# Reading an antibody interface on a DUF2867 protein

An arginine on one strand of our target meets both an aspartate and a phenylalanine from the antibody, so charge pairing and packing share a single residue. The target is a DUF2867 domain-containing protein from Alphaproteobacteria, and the binder is an antibody Fv.

The target: MTKARAVPMPGNSVLAPLYAGADLLDAFAIRLPAGASDDLEVLARAGFERPAGWIRALTRIRDVVMATVGVKSSRAIGLAAAGRGPVIGYFPLLSKSATELVVGEDDSHLDFRVTIQLRTDAANGRELVVGTVVHCHNRLGRIYLTMIAPFHRAIARANLEQAARAMKI

The starting Fv: VH: QVQLLESGAVLARPGTSVKISCKASGFTFTSKITHWVKQRPGQGLEWIGGNDVSFGVTMYDPKFQGRVTITADTSTSTVFMELSSLRSEDTAVYYCARPLRGSSLYWGQGTLVTVSS VL: DIQMTQSPSSLSASVGDRVTITCKASQDIGENLSWYQQKPEKAPKSLIYYADNLEDGVPSRFSGSGSGTDYTLTISSLQPEDFATYYCLQNNLFRGTFGGGTKVEIK

Co-folded model of the target and the binder:
Amino acid sequence: MTKARAVPMPGNSVLAPLYAGADLLDAFAIRLPAGASDDLEVLARAGFERPAGWIRALTRIRDVVMATVGVKSSRAIGLAAAGRGPVIGYFPLLSKSATELVVGEDDSHLDFRVTIQLRTDAANGRELVVGTVVHCHNRLGRIYLTMIAPFHRAIARANLEQAARAMKI
Amino acid sequence: QVQLLESGAVLARPGTSVKISCKASGFTFTSKITHWVKQRPGQGLEWIGGNDVSFGVTMYDPKFQGRVTITADTSTSTVFMELSSLRSEDTAVYYCARPLRGSSLYWGQGTLVTVSS
Amino acid sequence: DIQMTQSPSSLSASVGDRVTITCKASQDIGENLSWYQQKPEKAPKSLIYYADNLEDGVPSRFSGSGSGTDYTLTISSLQPEDFATYYCLQNNLFRGTFGGGTKVEIK
Repeated sequence: MTKARAVPMPGNSVLAPLYAGADLLDAFAIRLPAGASDDLEVLARAGFERPAGWIRALTRIRDVVMATVGVKSSRAIGLAAAGRGPVIGYFPLLSKSATELVVGEDDSHLDFRVTIQLRTDAANGRELVVGTVVHCHNRLGRIYLTMIAPFHRAIARANLEQAARAMKI
Repeated sequence: QVQLLESGAVLARPGTSVKISCKASGFTFTSKITHWVKQRPGQGLEWIGGNDVSFGVTMYDPKFQGRVTITADTSTSTVFMELSSLRSEDTAVYYCARPLRGSSLYWGQGTLVTVSS
Repeated sequence: DIQMTQSPSSLSASVGDRVTITCKASQDIGENLSWYQQKPEKAPKSLIYYADNLEDGVPSRFSGSGSGTDYTLTISSLQPEDFATYYCLQNNLFRGTFGGGTKVEIK
């Protein structure tokens, strides 16, 4: 089973102008199995909308932490956005191409953007990449980011691995 | 309910500056990018610049670089566009617009700027 | 950077006609294309987002298609209220480029 690995933030992302000022930048990649869908939206939804049970438990823990510091939960964001346009999982879709999806949300304490890319690498073949950019507006946002960063990284890797697993058959 | 409310029409003399405002309300869960668009009488739409107030990034079309300044006041949810060294060809309607659904924009009502001698 | 070539620049049509307007991008823009209708003295109104999704309240006679570099707006049966100028826009989050516009006039 292929595991997700840390990679540099993709330089070819529409988010690249935001990298220099960010409070958090991280990216992960996973090699896709042979026969995986070529449709990036299918891949992204497979990983980020149907997480495994232990991923759902980690997401619940993250949401409880968010509620204790007054930041909107992923569930509340997704529900509010559903009437305003397309989402992937809980997050509004901001940009959509064959090789890149961008989701994100602006909040009073922090704003985030996530790029989801399908790329071909000479060493690794077809890969699914997720990159995250966060900007904090205040101290509460920085405290929240510090608290959730390890969970975010674990969830990002797990979502990629789920997408790859969903593509095996 | 989303709304973009622009400031009122302006009559200006050549060589002066104008600053117009765009106040947003009801935009929760979408990006805070504001675009500015120019339309001369009887002409098409022309992108001027954009501002992402959250990340502090401003981009300008090269044709306007150096004469246009886009700024924001987050406490009032208002974005401003200032155009300096006004010329007769700057007579136009100026729109602010914000993303609402992915690639599409929600538009303000427009601000007519008239430059006359 | 990205150029949008919209055609035709104008057309004359009668009520009930099928109208087709095209936009071509200088490079692959995926589905980051939207269509707008503008009537005189009014702000543009969004019709289509993500190339082929109809905005709420827009009549079903409007449709969008295309991806990559070639995009089409179609009005299946032109109505009197559809005489207007139409614009495409590519928008990659921070920067947009408009097509030159297509004025649809009464024949």

Every structure and binding outcome here comes from prediction, with nothing measured. H: and L: mark the binder's heavy and light chains, each numbered sequentially, and target residues have no prefix.

That arginine is R113. H:D52 forms a salt bridge with it, while H:F55 lies against it and L18, D111, V133 and H135. The light chain holds the strand around S95 and K96. Each variant is made from the incumbent, our best design so far.

## CDR-H2 and the aspartates

Is binding better after H:S54->I + L:L93->I, or not? It is predicted to be far worse. H:S54 hydrogen-bonds to D106 and D111, whereas L:L93 only grazes the target. Isoleucine at H:54 puts a greasy branch beside two carboxylates, a plausible problem, but the variant has no reliable pose to inspect.

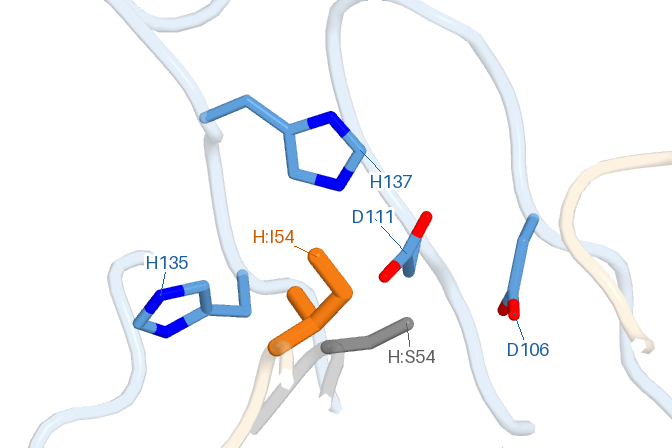
H:S54->I, with the old side chain gray, the new one orange, and target residues D106, D111, H135 and H137 blue. Throughout, dashed lines are the polar contacts of just the one model drawn; a bond that most other predictions lack is treated as absent in the text.

Is H:K32->N + H:S54->H + H:R101->Q + L:G30->D likely to hurt the interaction? Yes, the prediction is that it hurts badly. In the incumbent, H:K32 rests on D106, H:R101 rests on R84, and L:G30 skims K96. The variant cannot be placed confidently. Losing a positive charge and adding a ring near the aspartates could both contribute.

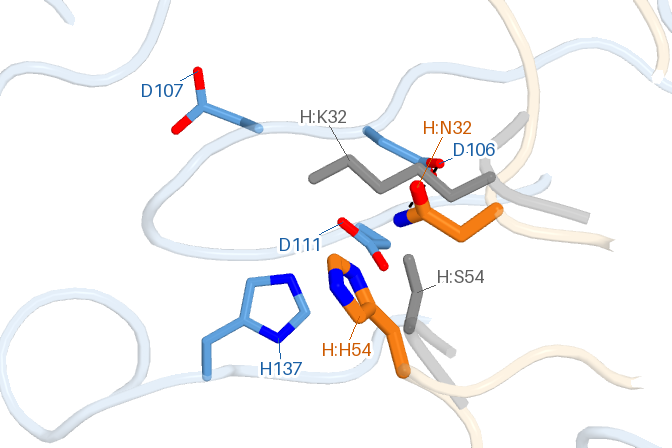
H:S54->H + H:K32->N beside D106, D107, D111 and H137.

Would H:S54->R + L:N32->D bind more weakly than the incumbent, or more strongly? Far more weakly, the model says, and again no dependable pose emerges. Arginine suits the aspartates in charge but may be too large. L:N32 hydrogen-bonds to S95 and the K96 backbone, and aspartate lacks its side-chain donor.

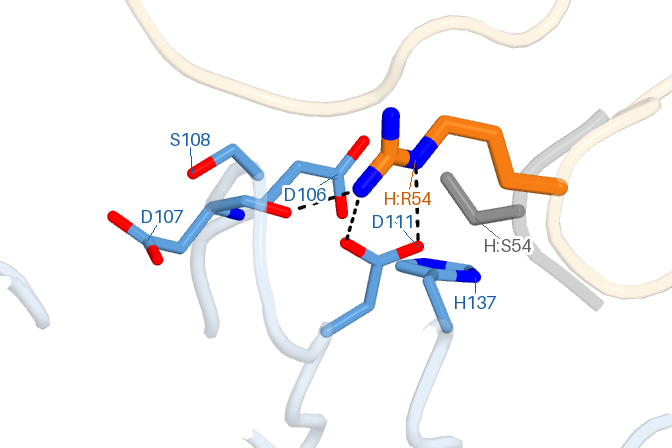
H:S54->R among D106, D107, S108, D111 and H137.

## The strand from L94 to K96 and the L18 patch

Is it fair to say that H:S31->T + H:V57->A outperforms the incumbent? Yes, it is predicted to bind better, and both mutations carry forward. Serine at H:31 hardly reaches L94 and R113, while threonine, with its extra methyl, packs against both. The shortened H:57 trades L18 for P17, and H:K32 gains a salt bridge with D106. We cannot divide the credit between the mutations.

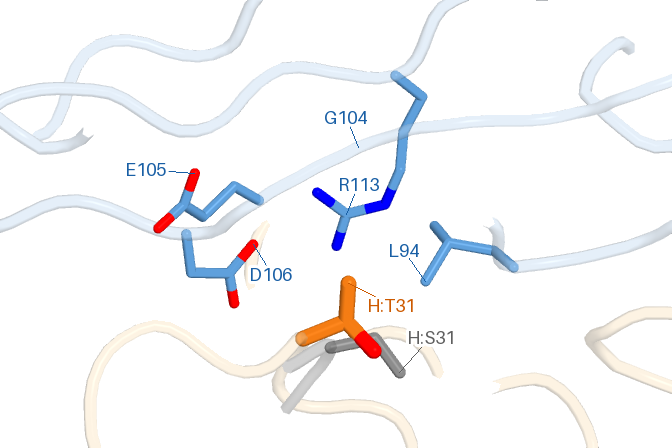
H:S31->T with L94, E105, D106 and R113.

What affinity change should we expect from H:T31->S + L:E31->Y? A large predicted decrease. Returning to serine gives up the new packing, and the H:K32 bridge to D106 disappears. Tyrosine at L:31 keeps the backbone hydrogen bond and packing with K96 but cannot pair with its charge. Either chain's loss may matter.

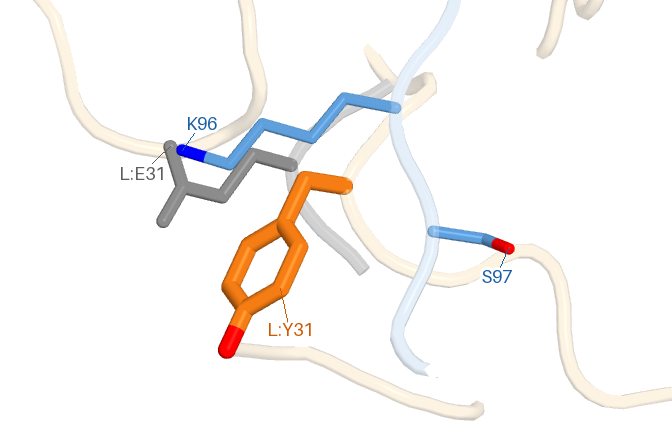
L:E31->Y next to K96 and S97.

Consider H:F55->L + H:A57->G + L:D28->E + L:N32->D. Does it raise, lower or preserve binding? It sharply lowers modelled binding. Leucine at H:55 no longer reaches V133 and V134, glycine gives up the packing on P17, and L:D32 loses the hydrogen bond to S95. L:28 had little contact to lose. Both chains thus seem to loosen their hold.

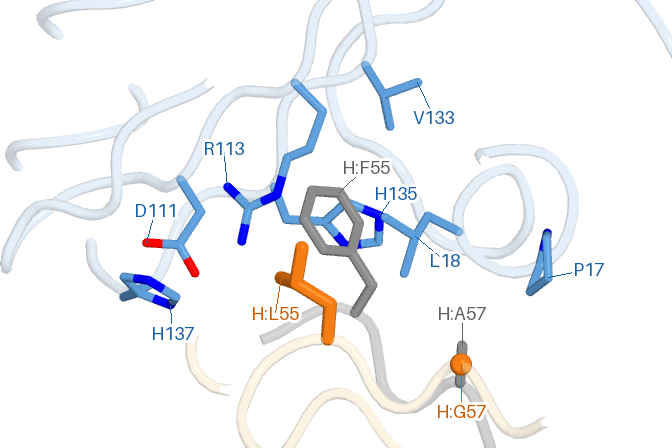
H:F55->L + H:A57->G with P17, L18, R113, V133 and H135.

## CDR-H1 and its neighbouring loops

Does H:T30->Y + H:G102->V improve binding, or not? No, predicted binding is worse. Both original residues barely meet the target. The tyrosine now hydrogen-bonds to R84 and packs against R84, P92, L94 and E105, while the valine covers L93 and L94. However, H:F29 leaves E105, H:D52 leaves L18 and H:A57 leaves P17. New bulk may gain local contacts at the expense of the wider fit.

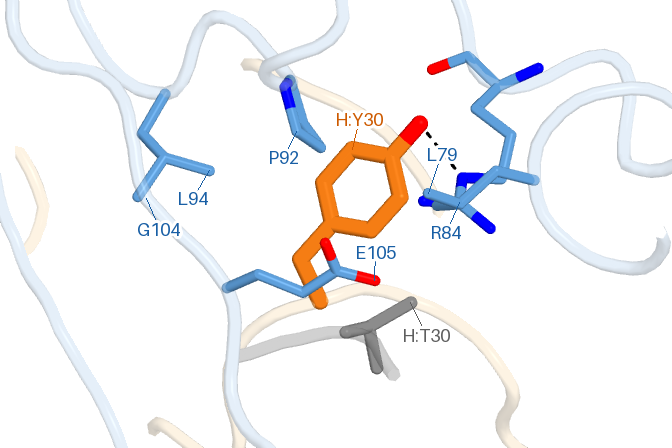
H:T30->Y among R84, P92, L94 and E105.

Should we expect H:S54->K + H:F55->Y + L:G30->D + L:E31->D to harm the interaction? Yes, the computed loss is large, with no trustworthy pose. A long lysine replaces the serine bonded to D106 and D111, and a hydroxyl joins the ring that sits against L18 and V133. Crowding is plausible, although the light-chain mutations near K96 cannot be cleared.

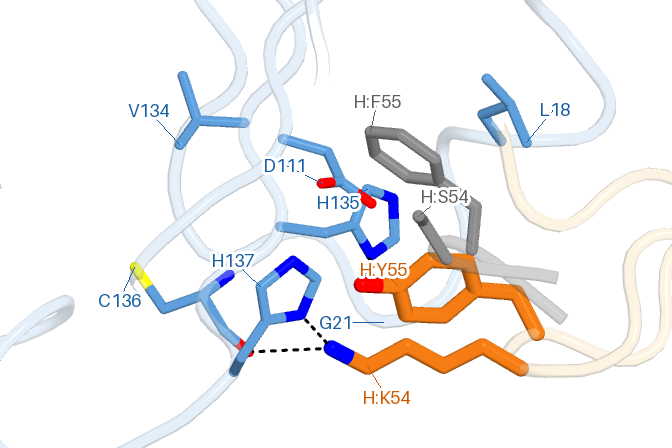
H:F55->Y + H:S54->K with L18, G21, D111, V134 and H135.

Would H:T30->L + L:D28->P be weaker or stronger than the incumbent? Probably neither: they are predicted to be roughly equal, so the incumbent stays. Leucine turns a glancing contact with R84 into packing, and proline drops a faint contact with A98. These edge contacts appear to count for little.

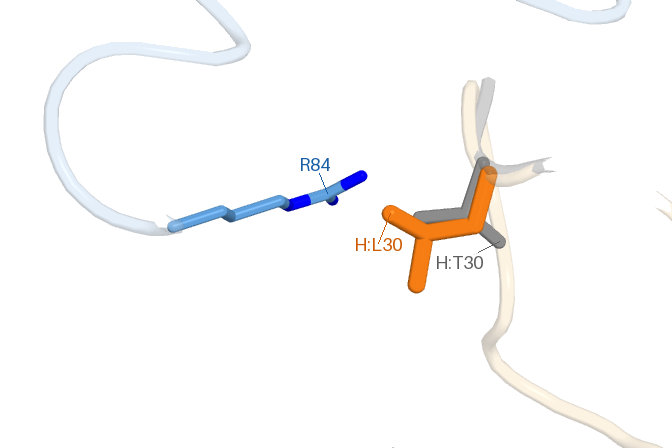
H:T30->L beside R84.

## The CDR3 loops and the helix at P17

Can we say that H:S103->P + L:F94->L outperforms the incumbent? We can, as a prediction, and both mutations are kept. H:103 only brushes L94 before and after, though proline may stiffen its loop. At L:94, phenylalanine packs against L18, while leucine meets both P17 and L18, perhaps fitting this nonpolar helix better. L:N92 also gains a hydrogen bond to S95. Neither mutation is tested alone.

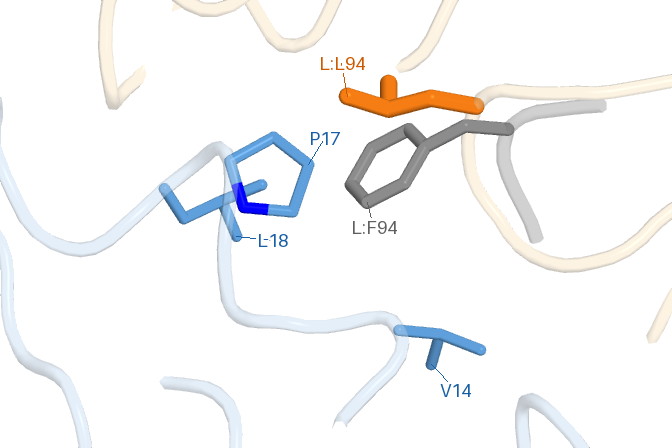
L:F94->L with V14, P17 and L18.

What is the expected affinity change for H:T30->H + H:F55->V + H:G102->D + H:P103->I? A steep computed decrease, and the pose becomes uncertain. Valine seems too short to span the ring's patch, which runs from L18 and A22 to H135, and aspartate brings charge near L93 and L94. The other mutations may disturb the H:T30 backbone bond to D106 or the shape of CDR-H3.

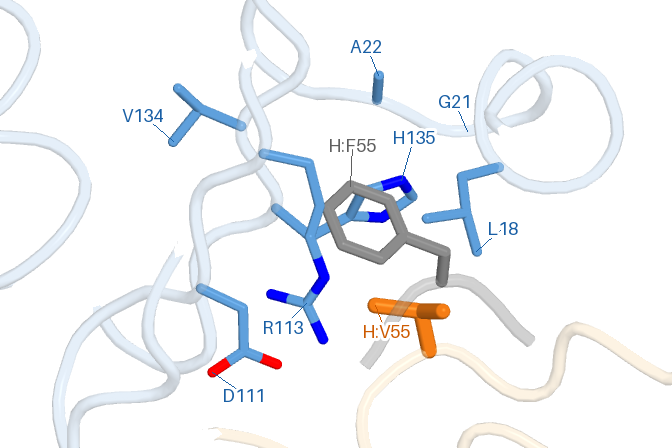
H:F55->V among L18, A22, R113, V134 and H135.

## Around K96 and H135

Take L:E31->D + L:D52->S. Is binding raised, lowered or preserved? It is preserved in the model, and the incumbent stands. The shorter acid keeps the salt bridge, packing and backbone hydrogen bond with K96, suggesting that charge matters more than length here. L:52 makes no lasting target contact in either form.

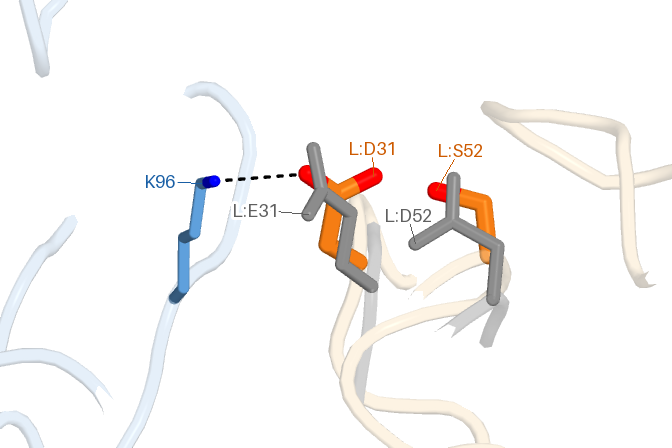
L:E31->D + L:D52->S, shown with K96.

Is binding better after H:F55->L + L:L94->Y? No, it is predicted to be much worse. Leucine at H:55 loses A22, V133 and V134. The tyrosine gains a hydrogen bond to R113 but leaves P17, and H:K32 loses its salt bridges to D106 and D111. The new polar contact apparently cannot repay these losses.

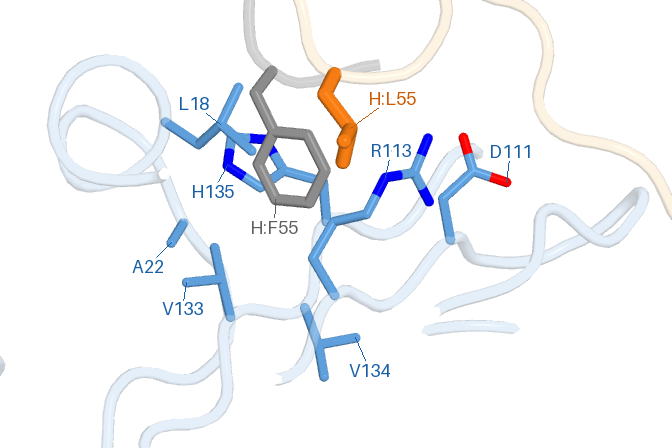
H:F55->L with L18, A22, R113, V133 and V134.

Is H:S54->A + H:R101->K + L:E31->D + L:D52->S likely to hurt? No, predicted binding stays about the same, and the incumbent remains. Alanine loses serine's hydrogen bonds to D106 and D111 but keeps the packing on D111 and the backbone bond to H135. Small size may therefore matter more than the hydroxyl. H:K101 still rests on R84, without arginine's bond to the G83 backbone, and L:D31 still pairs with K96.

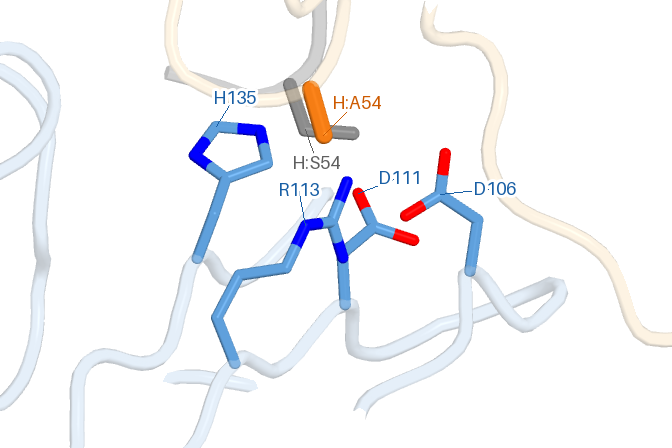
H:S54->A beside D106, D111, R113 and H135.

Would H:L100->Y + H:R101->K + L:E31->D + L:R95->T bind more weakly or more strongly? More strongly, by prediction, and this variant becomes the incumbent. The contacts do not readily explain why. H:Y100 and L:T95 have no steady hold on the target, and H:K101 only skims R84. L:D31 keeps its bridge to K96 despite lying near the like-charged E41. Elsewhere, L:N32 gains a backbone hydrogen bond with K96, L:D28 meets A98 and H:T31 meets E105, so the effect may be indirect.

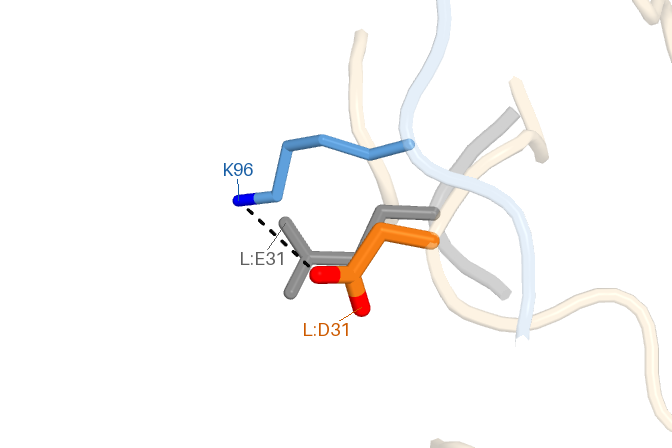
L:E31->D next to K96.

Is it true that H:F29->L + H:F55->I + L:D31->I + L:Y50->R outperforms the incumbent? No, it is predicted to fall far short, with no credible pose. It removes the rings lying on I77, on the L18 patch and on P86 and L93, along with the acid paired to K96. The new arginine might also repel K96. Any of these could contribute.

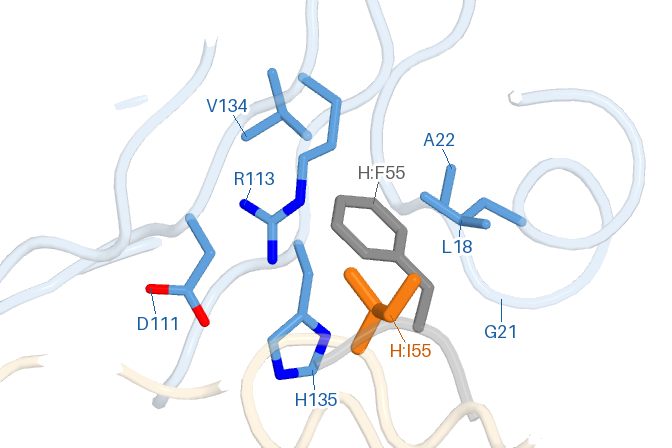
H:F55->I, laid onto the earlier design's pose, with L18, A22, R113, V134 and H135.

What change in affinity do we expect from H:S54->R + L:I29->M? A large modelled decrease. Arginine replaces serine's hydrogen bond to D111 with a salt bridge and also bonds to H137, while L:29 stays marginal. Yet H:F29 loses I77, H:T30 its backbone bond to D106, and H:T31 its packing on E105. Making room for arginine may displace CDR-H1.

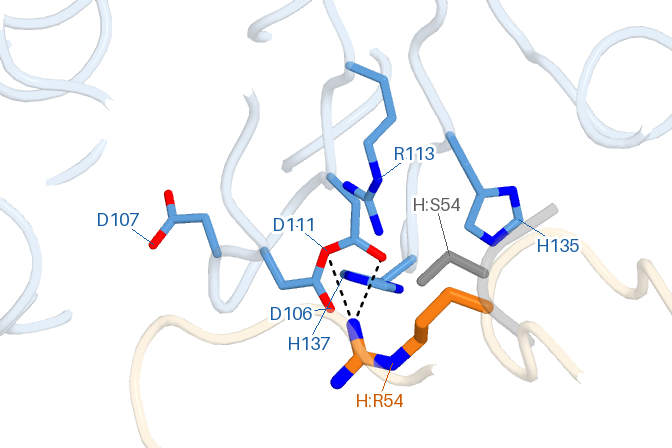
H:S54->R among D106, D111, R113, H135 and H137.

## The whole interface

The best design overall: VH: QVQLLESGAVLARPGTSVKISCKASGFTFTTKITHWVKQRPGQGLEWIGGNDVSFGATMYDPKFQGRVTITADTSTSTVFMELSSLRSEDTAVYYCARPYKGPSLYWGQGTLVTVSS VL: DIQMTQSPSSLSASVGDRVTITCKASQDIGDNLSWYQQKPEKAPKSLIYYADNLEDGVPSRFSGSGSGTDYTLTISSLQPEDFATYYCLQNNLLTGTFGGGTKVEIK

It carries H:S31->T + H:V57->A + H:L100->Y + H:R101->K + H:S103->P + L:E31->D + L:F94->L + L:R95->T. Its interface is confidently modelled, and it is predicted to bind far better than the start.

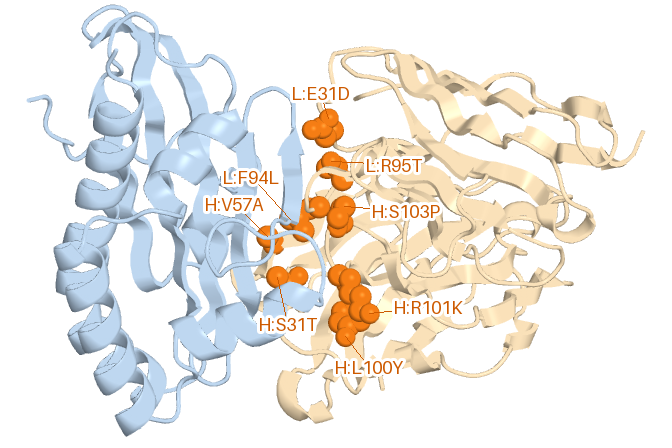
The final complex, with the target pale blue, the binder pale orange and side chains that differ from the start as orange spheres.

So what does this target want? Because mutations always come in groups here, the answer for each position is an inference. The predictions favor phenylalanine at H:55, spanning L18, A22, R113 and V133 to H135, beside a small serine or alanine at H:54. The favored designs retain complementary charges: H:K32 toward the aspartates, H:D52 toward R113, and either acid at L:31 toward K96. They also keep L:N32 and L:Y50 hydrogen-bonded along the strand around S95. Threonine at H:31, alanine at H:57, proline at H:103 and leucine at L:94 accompany predicted gains.

The predictions disfavor enlarging H:54, replacing H:F55 or removing the charge at L:31. They also caution against adding bulk at H:30 and H:102 together, where new contacts come with the loss of existing ones.